The target is a bacterial sensory transduction regulator from Saprospira.

Target sequence: MKELADYQATIEAAIQKLGVDPKVCRTDKENRWHLHRGNAEIVVLLRESTTFEQKKRPSLVIVSPIVVVPAAIEARQELMELILKTNHQLITESFSMTREQAGHEVVYLSSTYFIEEMSEKEIEYSLSSQSYFALQFTSMLRKRFMGIDDKETAQKEHTPFKLDDE

Starting minibinder: NEEAARKLSKEEREEMKKYMKEIVKEFKKENPGEDDILELEMLLLIVAFQKMIAKFPDITSLQISRFLNEQADFLFELLHEN

Predicted starting complex, target first:
Amino acid sequence: MKELADYQATIEAAIQKLGVDPKVCRTDKENRWHLHRGNAEIVVLLRESTTFEQKKRPSLVIVSPIVVVPAAIEARQELMELILKTNHQLITESFSMTREQAGHEVVYLSSTYFIEEMSEKEIEYSLSSQSYFALQFTSMLRKRFMGIDDKETAQKEHTPFKLDDE
Amino acid sequence: NEEAARKLSKEEREEMKKYMKEIVKEFKKENPGEDDILELEMLLLIVAFQKMIAKFPDITSLQISRFLNEQADFLFELLHEN
Repeated sequence: MKELADYQATIEAAIQKLGVDPKVCRTDKENRWHLHRGNAEIVVLLRESTTFEQKKRPSLVIVSPIVVVPAAIEARQELMELILKTNHQLITESFSMTREQAGHEVVYLSSTYFIEEMSEKEIEYSLSSQSYFALQFTSMLRKRFMGIDDKETAQKEHTPFKLDDE
Repeated sequence: NEEAARKLSKEEREEMKKYMKEIVKEFKKENPGEDDILELEMLLLIVAFQKMIAKFPDITSLQISRFLNEQADFLFELLHEN
């Protein structure tokens, strides 16, 4: 069984193949990397998950905040239907929604894996897939549901969405 | 590795654009609303990714990203022009 340090090195190699220096995206929290693609944030986590058998297994979690859920009921319903239909077509990622501490709801795109079962190439493709969809879906959905034009906002630092830590 | 990256030729990029053009052409005959356009746009981005992964399993992640972002821009123009 590989040590967490071996998985850290593999994750950082995959980040570098995306064209990102892993030293720049490391956070002061161990096993957390914060990447950007345009206005999209991609948070990569290596953590331990407890299985049914009470064993701890290393997990790769990739999470991106996508769009704030609109308050207007018709727009909310349209967004929920759209992401549910899109989930049906996605392979490795899925949309989800949760309420932030400030009371508003945020749609996330995320994927979770037991990293022991992944090759280095699969980790690369998972990061590429998440990065691609996070970039495109934030652009499309923020424009439609928040009125944000990416050309105007891509030149500014984003106000980060808060991600739930466990 | 370098040879696999070079196989993302102009012909491969144009083939994907042709695929998108044909689908959008048939779709626009139905005079779609804004919600229908957004749904198709998201679907075609997913399909483009799936086709790229299936066709180029050895290509680098950076090359895949650049190709797919180009196709996303083209798709946006197809769906939102006229």

Every structure and every judgment of binding here comes from computation, not from experiment.

## Mutant 1: F49L and L68W

The F49L/L68W variant is predicted to bind far less avidly than the working design, here the starting sequence. Originally, binder F49 lies against target S129, Y132 and F133, and binder L68 meets the same Y132. The mutant cannot be placed reliably, so a lost aromatic fit and crowding by tryptophan are only possible causes. Neither substitution is kept.

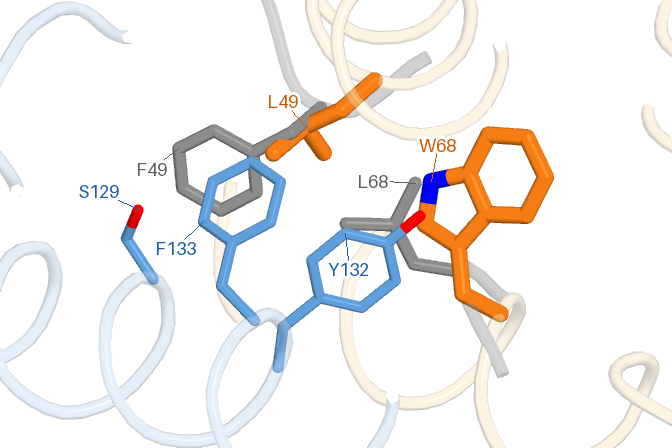
F49L and L68W by target S129, Y132 and F133, with old side chains gray, new ones orange and target residues blue. These views use one predicted model apiece and draw its polar contacts as dashes; the text counts only contacts that most of the models share.

## Mutant 2: M42I and D58E

Modelling places M42I with D58E below the working design, which stays. Binder M42, on helix 2, reaches into a largely hydrophobic patch of target L82, T86, F95, F137, M140 and L141. Isoleucine loses F95 and L141, suggesting that a shorter, branched chain cannot reach as deep. Binder loop position 58 only grazes the target with either acid, though it may share the blame.

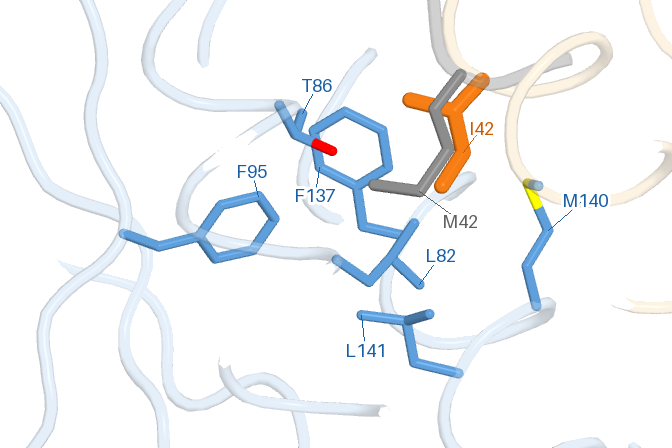
M42I among target L82, T86, F95, F137, M140 and L141.

## Mutant 3: Q50Y and F56E

The expectation is that Q50Y with F56E leaves binding about unchanged. The tyrosine keeps the glutamine's contact with target I91 and adds F133, while binder position 56 brushes target Y125 either way. Binder S61 gains target L18 and a hydrogen bond to E124, but binder I53 loses target Y125. These shifts may offset one another, and the pair is not adopted.

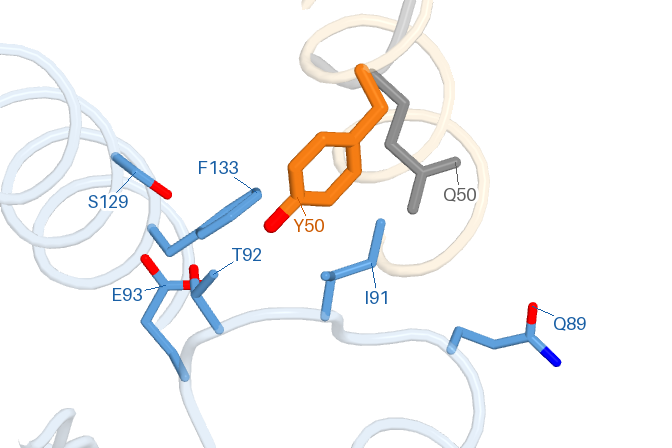
Q50Y near target Q89, I91 and F133.

## Mutant 4: M42F and D58Q

As a variant of the working design, M42F with D58Q is a much weaker binder in the model and is dropped. No dependable complex emerges. Binder D58 is peripheral, whereas M42 is enclosed by target residues including F95, F137 and L141, so a rigid ring fitting poorly there is the likelier explanation.

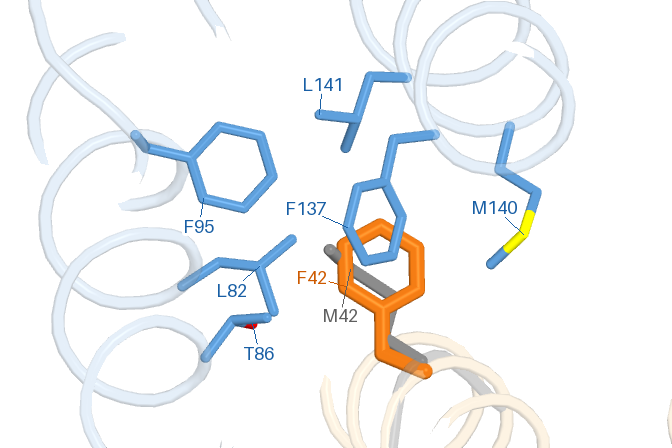
M42F with target L82, T86, F95, F137, M140 and L141.

## Mutant 5: D35K and I46V

The D35K/I46V variant is expected to bind about as well as the working design, which is retained. Binder loop residue D35 forms a salt bridge with target R144 but sits near the like charge of E78. Lysine removes that repulsion and pairs with target E81 instead. On binder helix 2, V46 still meets target Q89, L90 and F133 but loses F137, so a slightly smaller branched hydrophobe seems tolerable.

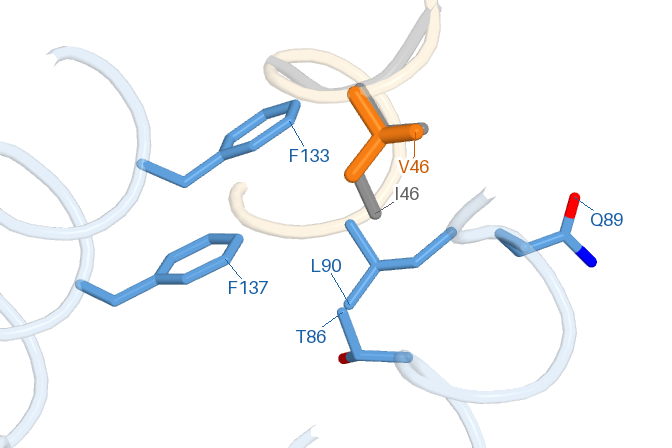
I46V beside target T86, Q89, L90, F133 and F137.

## Mutant 6: A72T and F76D

Computation puts A72T with F76D level with the working design. Both sit on binder helix 3. T72 stays against target Q136 and adds a hydrogen bond to Y132, while binder D76 trades the phenylalanine's faint contact with target K143 for a salt bridge to K151. The cost of taking polar groups out of water may cancel these gains. Neither is carried forward.

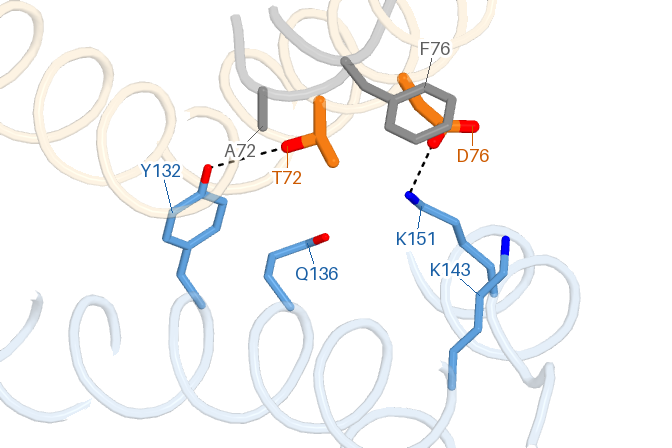
A72T and F76D with target Y132, Q136, K143 and K151.

## Mutant 7: L45A and D58E

The prediction is that L45A with D58E weakens binding, so the pair is set aside. Binder L45, on helix 2, rests against target Y132, Q136 and M140. Alanine keeps the backbone hydrogen bond to Y132 but otherwise touches only Q136. Binder position 58 remains marginal, and binder S61 loses its hydrogen bond to target S128. These losses could explain the decline, but neither substitution is tested alone.

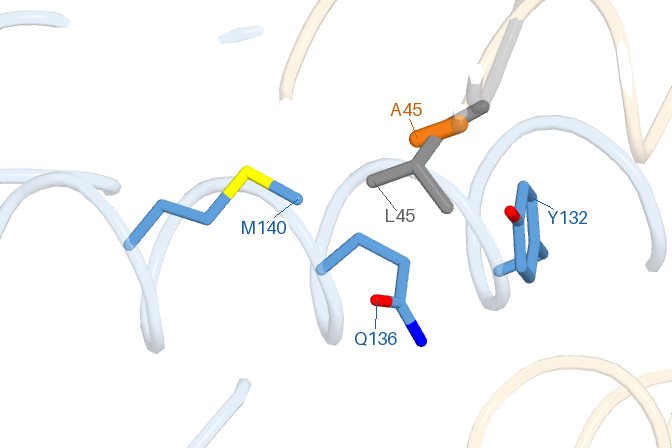
L45A facing target Y132, Q136 and M140.

## Mutant 8: L38F and F49M

L38F with F49M makes a far weaker predicted binder than the working design and is discarded. Both helix 2 positions keep their target neighbors: L82, M140 and R144 for position 38, and S129, Y132 and F133 for position 49. However, binder E34 loses its salt bridge to target R144, binder D35 leaves target E78, and binder M42 loses target L141. The larger F38 may push this end of the interface apart, though the contacts hardly account for so large a fall.

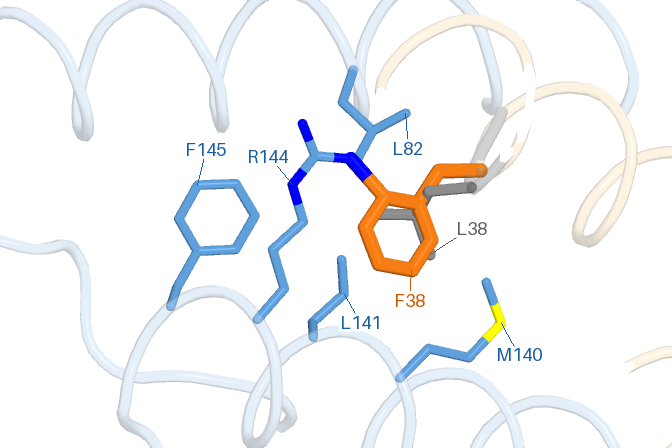
L38F among target L82, M140, L141, R144 and F145.

## Mutant 9: F49Y and I53K

The F49Y/I53K variant is predicted to bind about as avidly as the working design, which stands. Binder Y49 preserves the ring's contacts, reaches target Y125, and hydrogen bonds to target S128 and the backbone of S129. Binder K53 still lies along target Y125, presumably through its aliphatic stem. Keeping a ring at 49 appears compatible with the site, but the new hydrogen bonds bring no evident advantage.

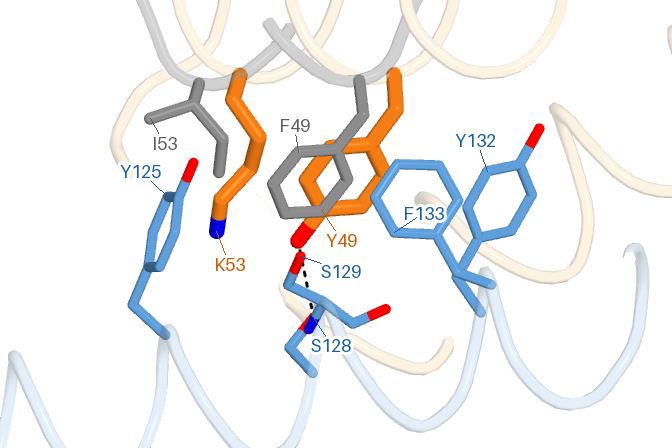
F49Y and I53K with target Y125, S128, S129, Y132 and F133.

## Mutant 10: I46M and S61D

Modelling ranks I46M with S61D far below the working design, and both are dropped. Binder I46 normally sits among target Q89, L90, F133 and F137, while binder S61, on helix 3, hydrogen bonds to target S128. The mutant has no trustworthy bound arrangement. Methionine may be the wrong shape, or aspartate may be repelled by nearby target E124.

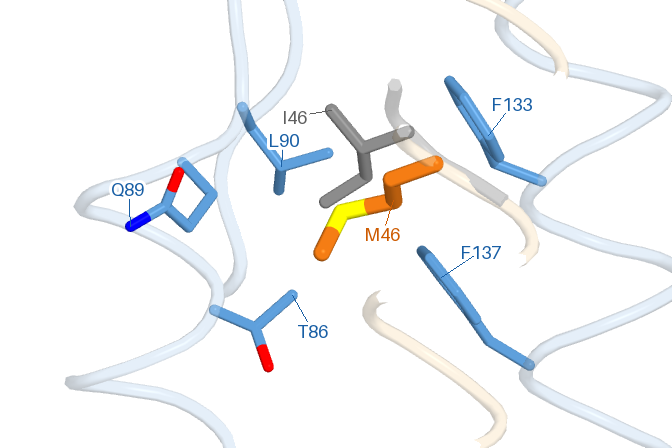
I46M near target T86, Q89, L90, F133 and F137.

## Mutant 11: M42F and L43M

M42F with L43M is expected to weaken binding greatly and is not kept. Binder M43 touches target Q89 just as leucine does. Binder F42 holds most of the methionine's neighbors but misses target F95. That is a small change for a large decline, yet both M42F mutants fare very badly, which suggests that this pocket prefers a slender, flexible chain.

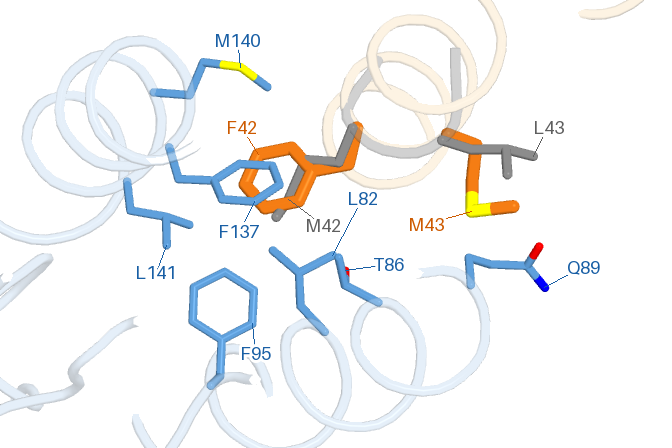
M42F and L43M with target L82, T86, Q89, F95, F137, M140 and L141.

## Mutant 12: I46T and F49L

Relative to the working design, I46T with F49L is a far weaker binder by computation and is rejected. Binder I46 and F49 both lean on target F133. Threonine brings a hydroxyl into that hydrophobic area while leucine removes a ring, which plausibly undermines the middle of the interface. The mutant's placement is too uncertain to confirm this.

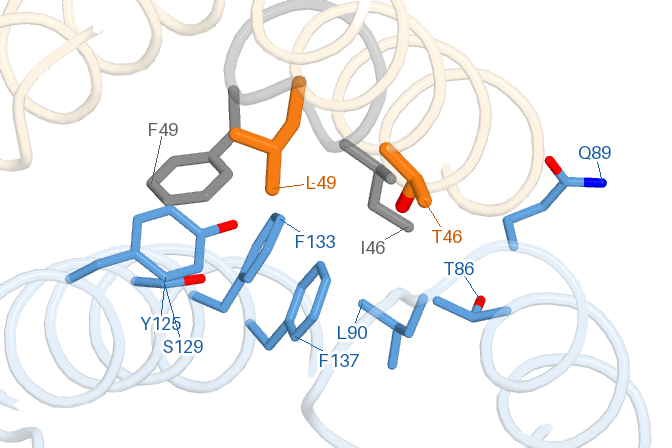
I46T and F49L by target Q89, L90, S129, F133 and F137.

## Mutant 13: E39D and L45M

The E39D/L45M variant is modelled as binding about as well as the working design and does not replace it. Binder D39, although shorter, keeps target L82 and the salt bridge to K85. Binder M45 retains target Y132 and Q136 but loses M140. The binder's E34 gives up its bridge to target R144, and its D36 replaces D35 near target E78. New contacts from binder L62 and S65 to target L18 and Y132, respectively, may compensate.

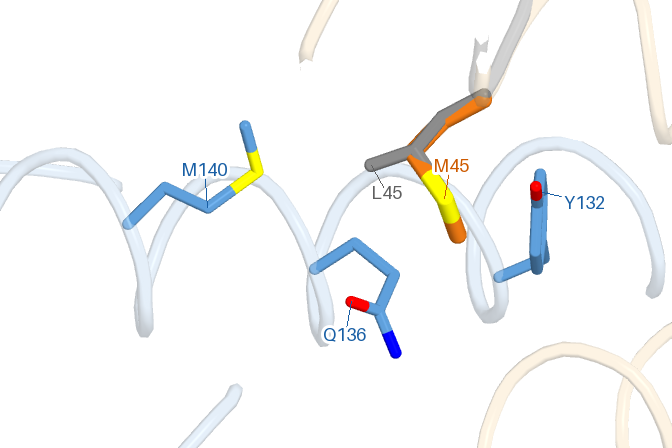
L45M beside target Y132, Q136 and M140.

## Mutant 14: I46K and P57Y

Computation places I46K with P57Y far below the working design, which remains as it is. No credible bound structure results. Lysine would bury a charge beside target L90, F133 and F137, a likely penalty. Replacing binder P57 could also disturb a loop whose backbone hydrogen bonds to target K121 and Y125.

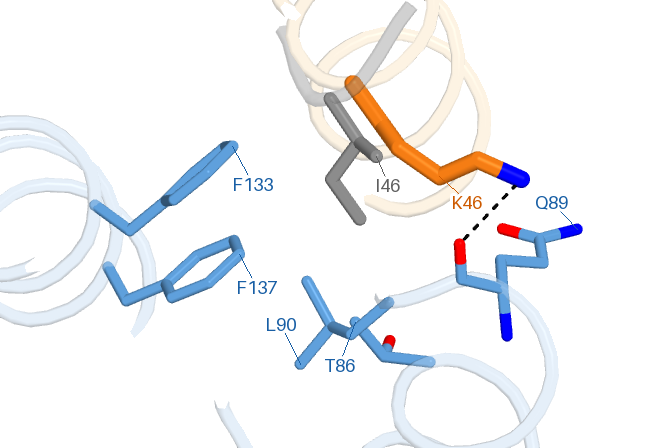
I46K among target T86, Q89, L90, F133 and F137.

## Mutant 15: L38A and F49L

The expectation is that L38A with F49L weakens binding, and neither is retained. Binder A38 keeps target L82 and R144 but loses M140, while binder L49 keeps the phenylalanine's neighbors. Binder L45 and I46 also lose target M140 and F137, respectively, and binder E34 loses its bridge to target R144. The smaller side chains appear to loosen the fit along helix 2.

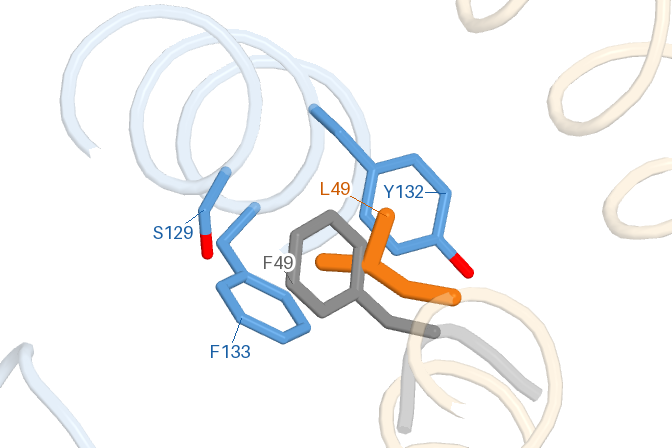
F49L against target S129, Y132 and F133.

## Mutant 16: L43K and L45A

As a variant of the working design, L43K with L45A is a far stronger predicted binder, and it becomes the new working design. Binder L43 touches target Q89, whereas K43 has no lasting partner. Binder A45 gives up the leucine's side-chain contacts and keeps only the backbone hydrogen bond to target Y132. Binder L38 now reaches target L141, and binder S61 reaches target Y125. In the binder's loop, E34 loses its bridge to target R144, and D36 takes over from D35 beside target E78.

A small residue at 45 may let helix 2 settle differently, and lysine may suit a partly exposed position better than leucine. Yet L45A with D58E fares worse in mutant 7, so alanine is no general improvement. The gain belongs to the pair, and the contacts do not fully explain its size.

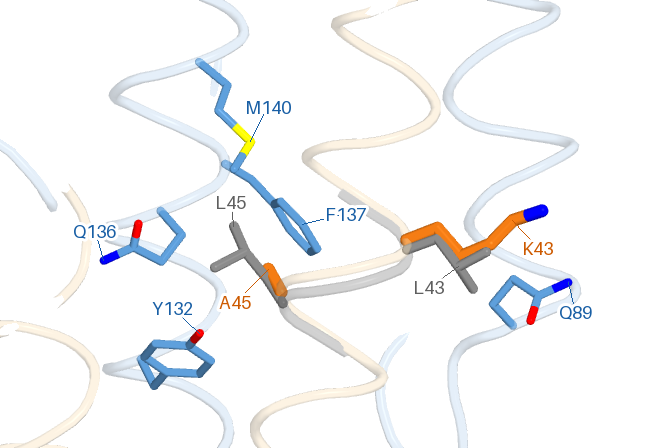
L43K and L45A with target Q89, Y132, Q136, F137 and M140.

## Mutant 17: S65N and N69D

The S65N/N69D variant is predicted to bind more avidly than the working design, and both substitutions join L43K and L45A. Beforehand, binder S65 hydrogen bonds to the backbone of target S128, and binder N69 touches target Y132 and L135 and hydrogen bonds to Q136. Afterward, binder N65 hydrogen bonds to both target S128 and R37, a strand residue, while binder D69 exchanges the old contacts for a salt bridge to that arginine.

An amide and a carboxylate one helical turn apart are well suited to holding an arginine, which probably explains their joint benefit. Binder S61 also gains a hydrogen bond to target E124, although its contact with Y125 goes, as does that of binder L38 with target L141.

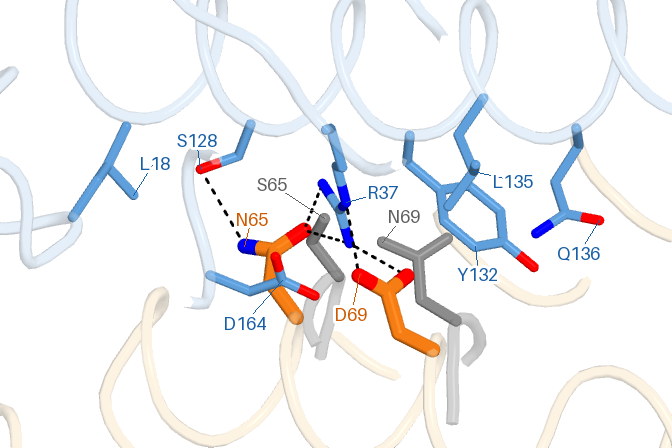
S65N and N69D near target R37, S128, Y132, L135 and Q136.

## The final design and what the target favors

The best design overall carries L43K, L45A, S65N and N69D. It is predicted to bind far better than the starting sequence, and its interface is modelled with confidence.

Final sequence: NEEAARKLSKEEREEMKKYMKEIVKEFKKENPGEDDILELEMKLAIVAFQKMIAKFPDITSLQINRFLDEQADFLFELLHEN

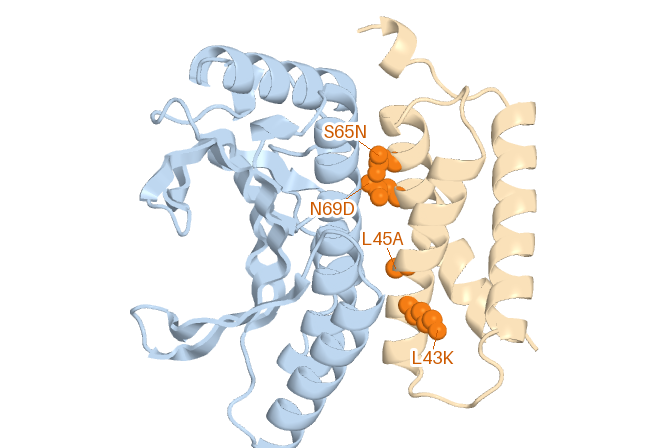
The final complex, with the target pale blue, the binder pale orange and the side chains changed by L43K, L45A, S65N and N69D as orange spheres.

The predictions favor a hydrophobic stripe on binder helix 2, made of L38, M42, I46 and F49, laid against the target's helices. Since every mutant changes two residues, preferences at single positions are inferences. Position 38 does best with leucine, and 42 with a flexible methionine that reaches target F95 and L141. Position 46 suits isoleucine or valine, and 49 suits phenylalanine or tyrosine against target Y132 and F133.

Around that stripe, the predictions favor binder K43 together with a small A45, and N65 with D69 on helix 3 to engage target R37. Either acid at binder position 39 pairs with target K85. Extra polar contacts from binder positions 49, 72 and 76 bring no clear computed gain.

The predictions argue against phenylalanine or alanine at binder position 38, phenylalanine or isoleucine at 42, methionine, threonine or lysine at 46, and losing the aromatic ring at 49.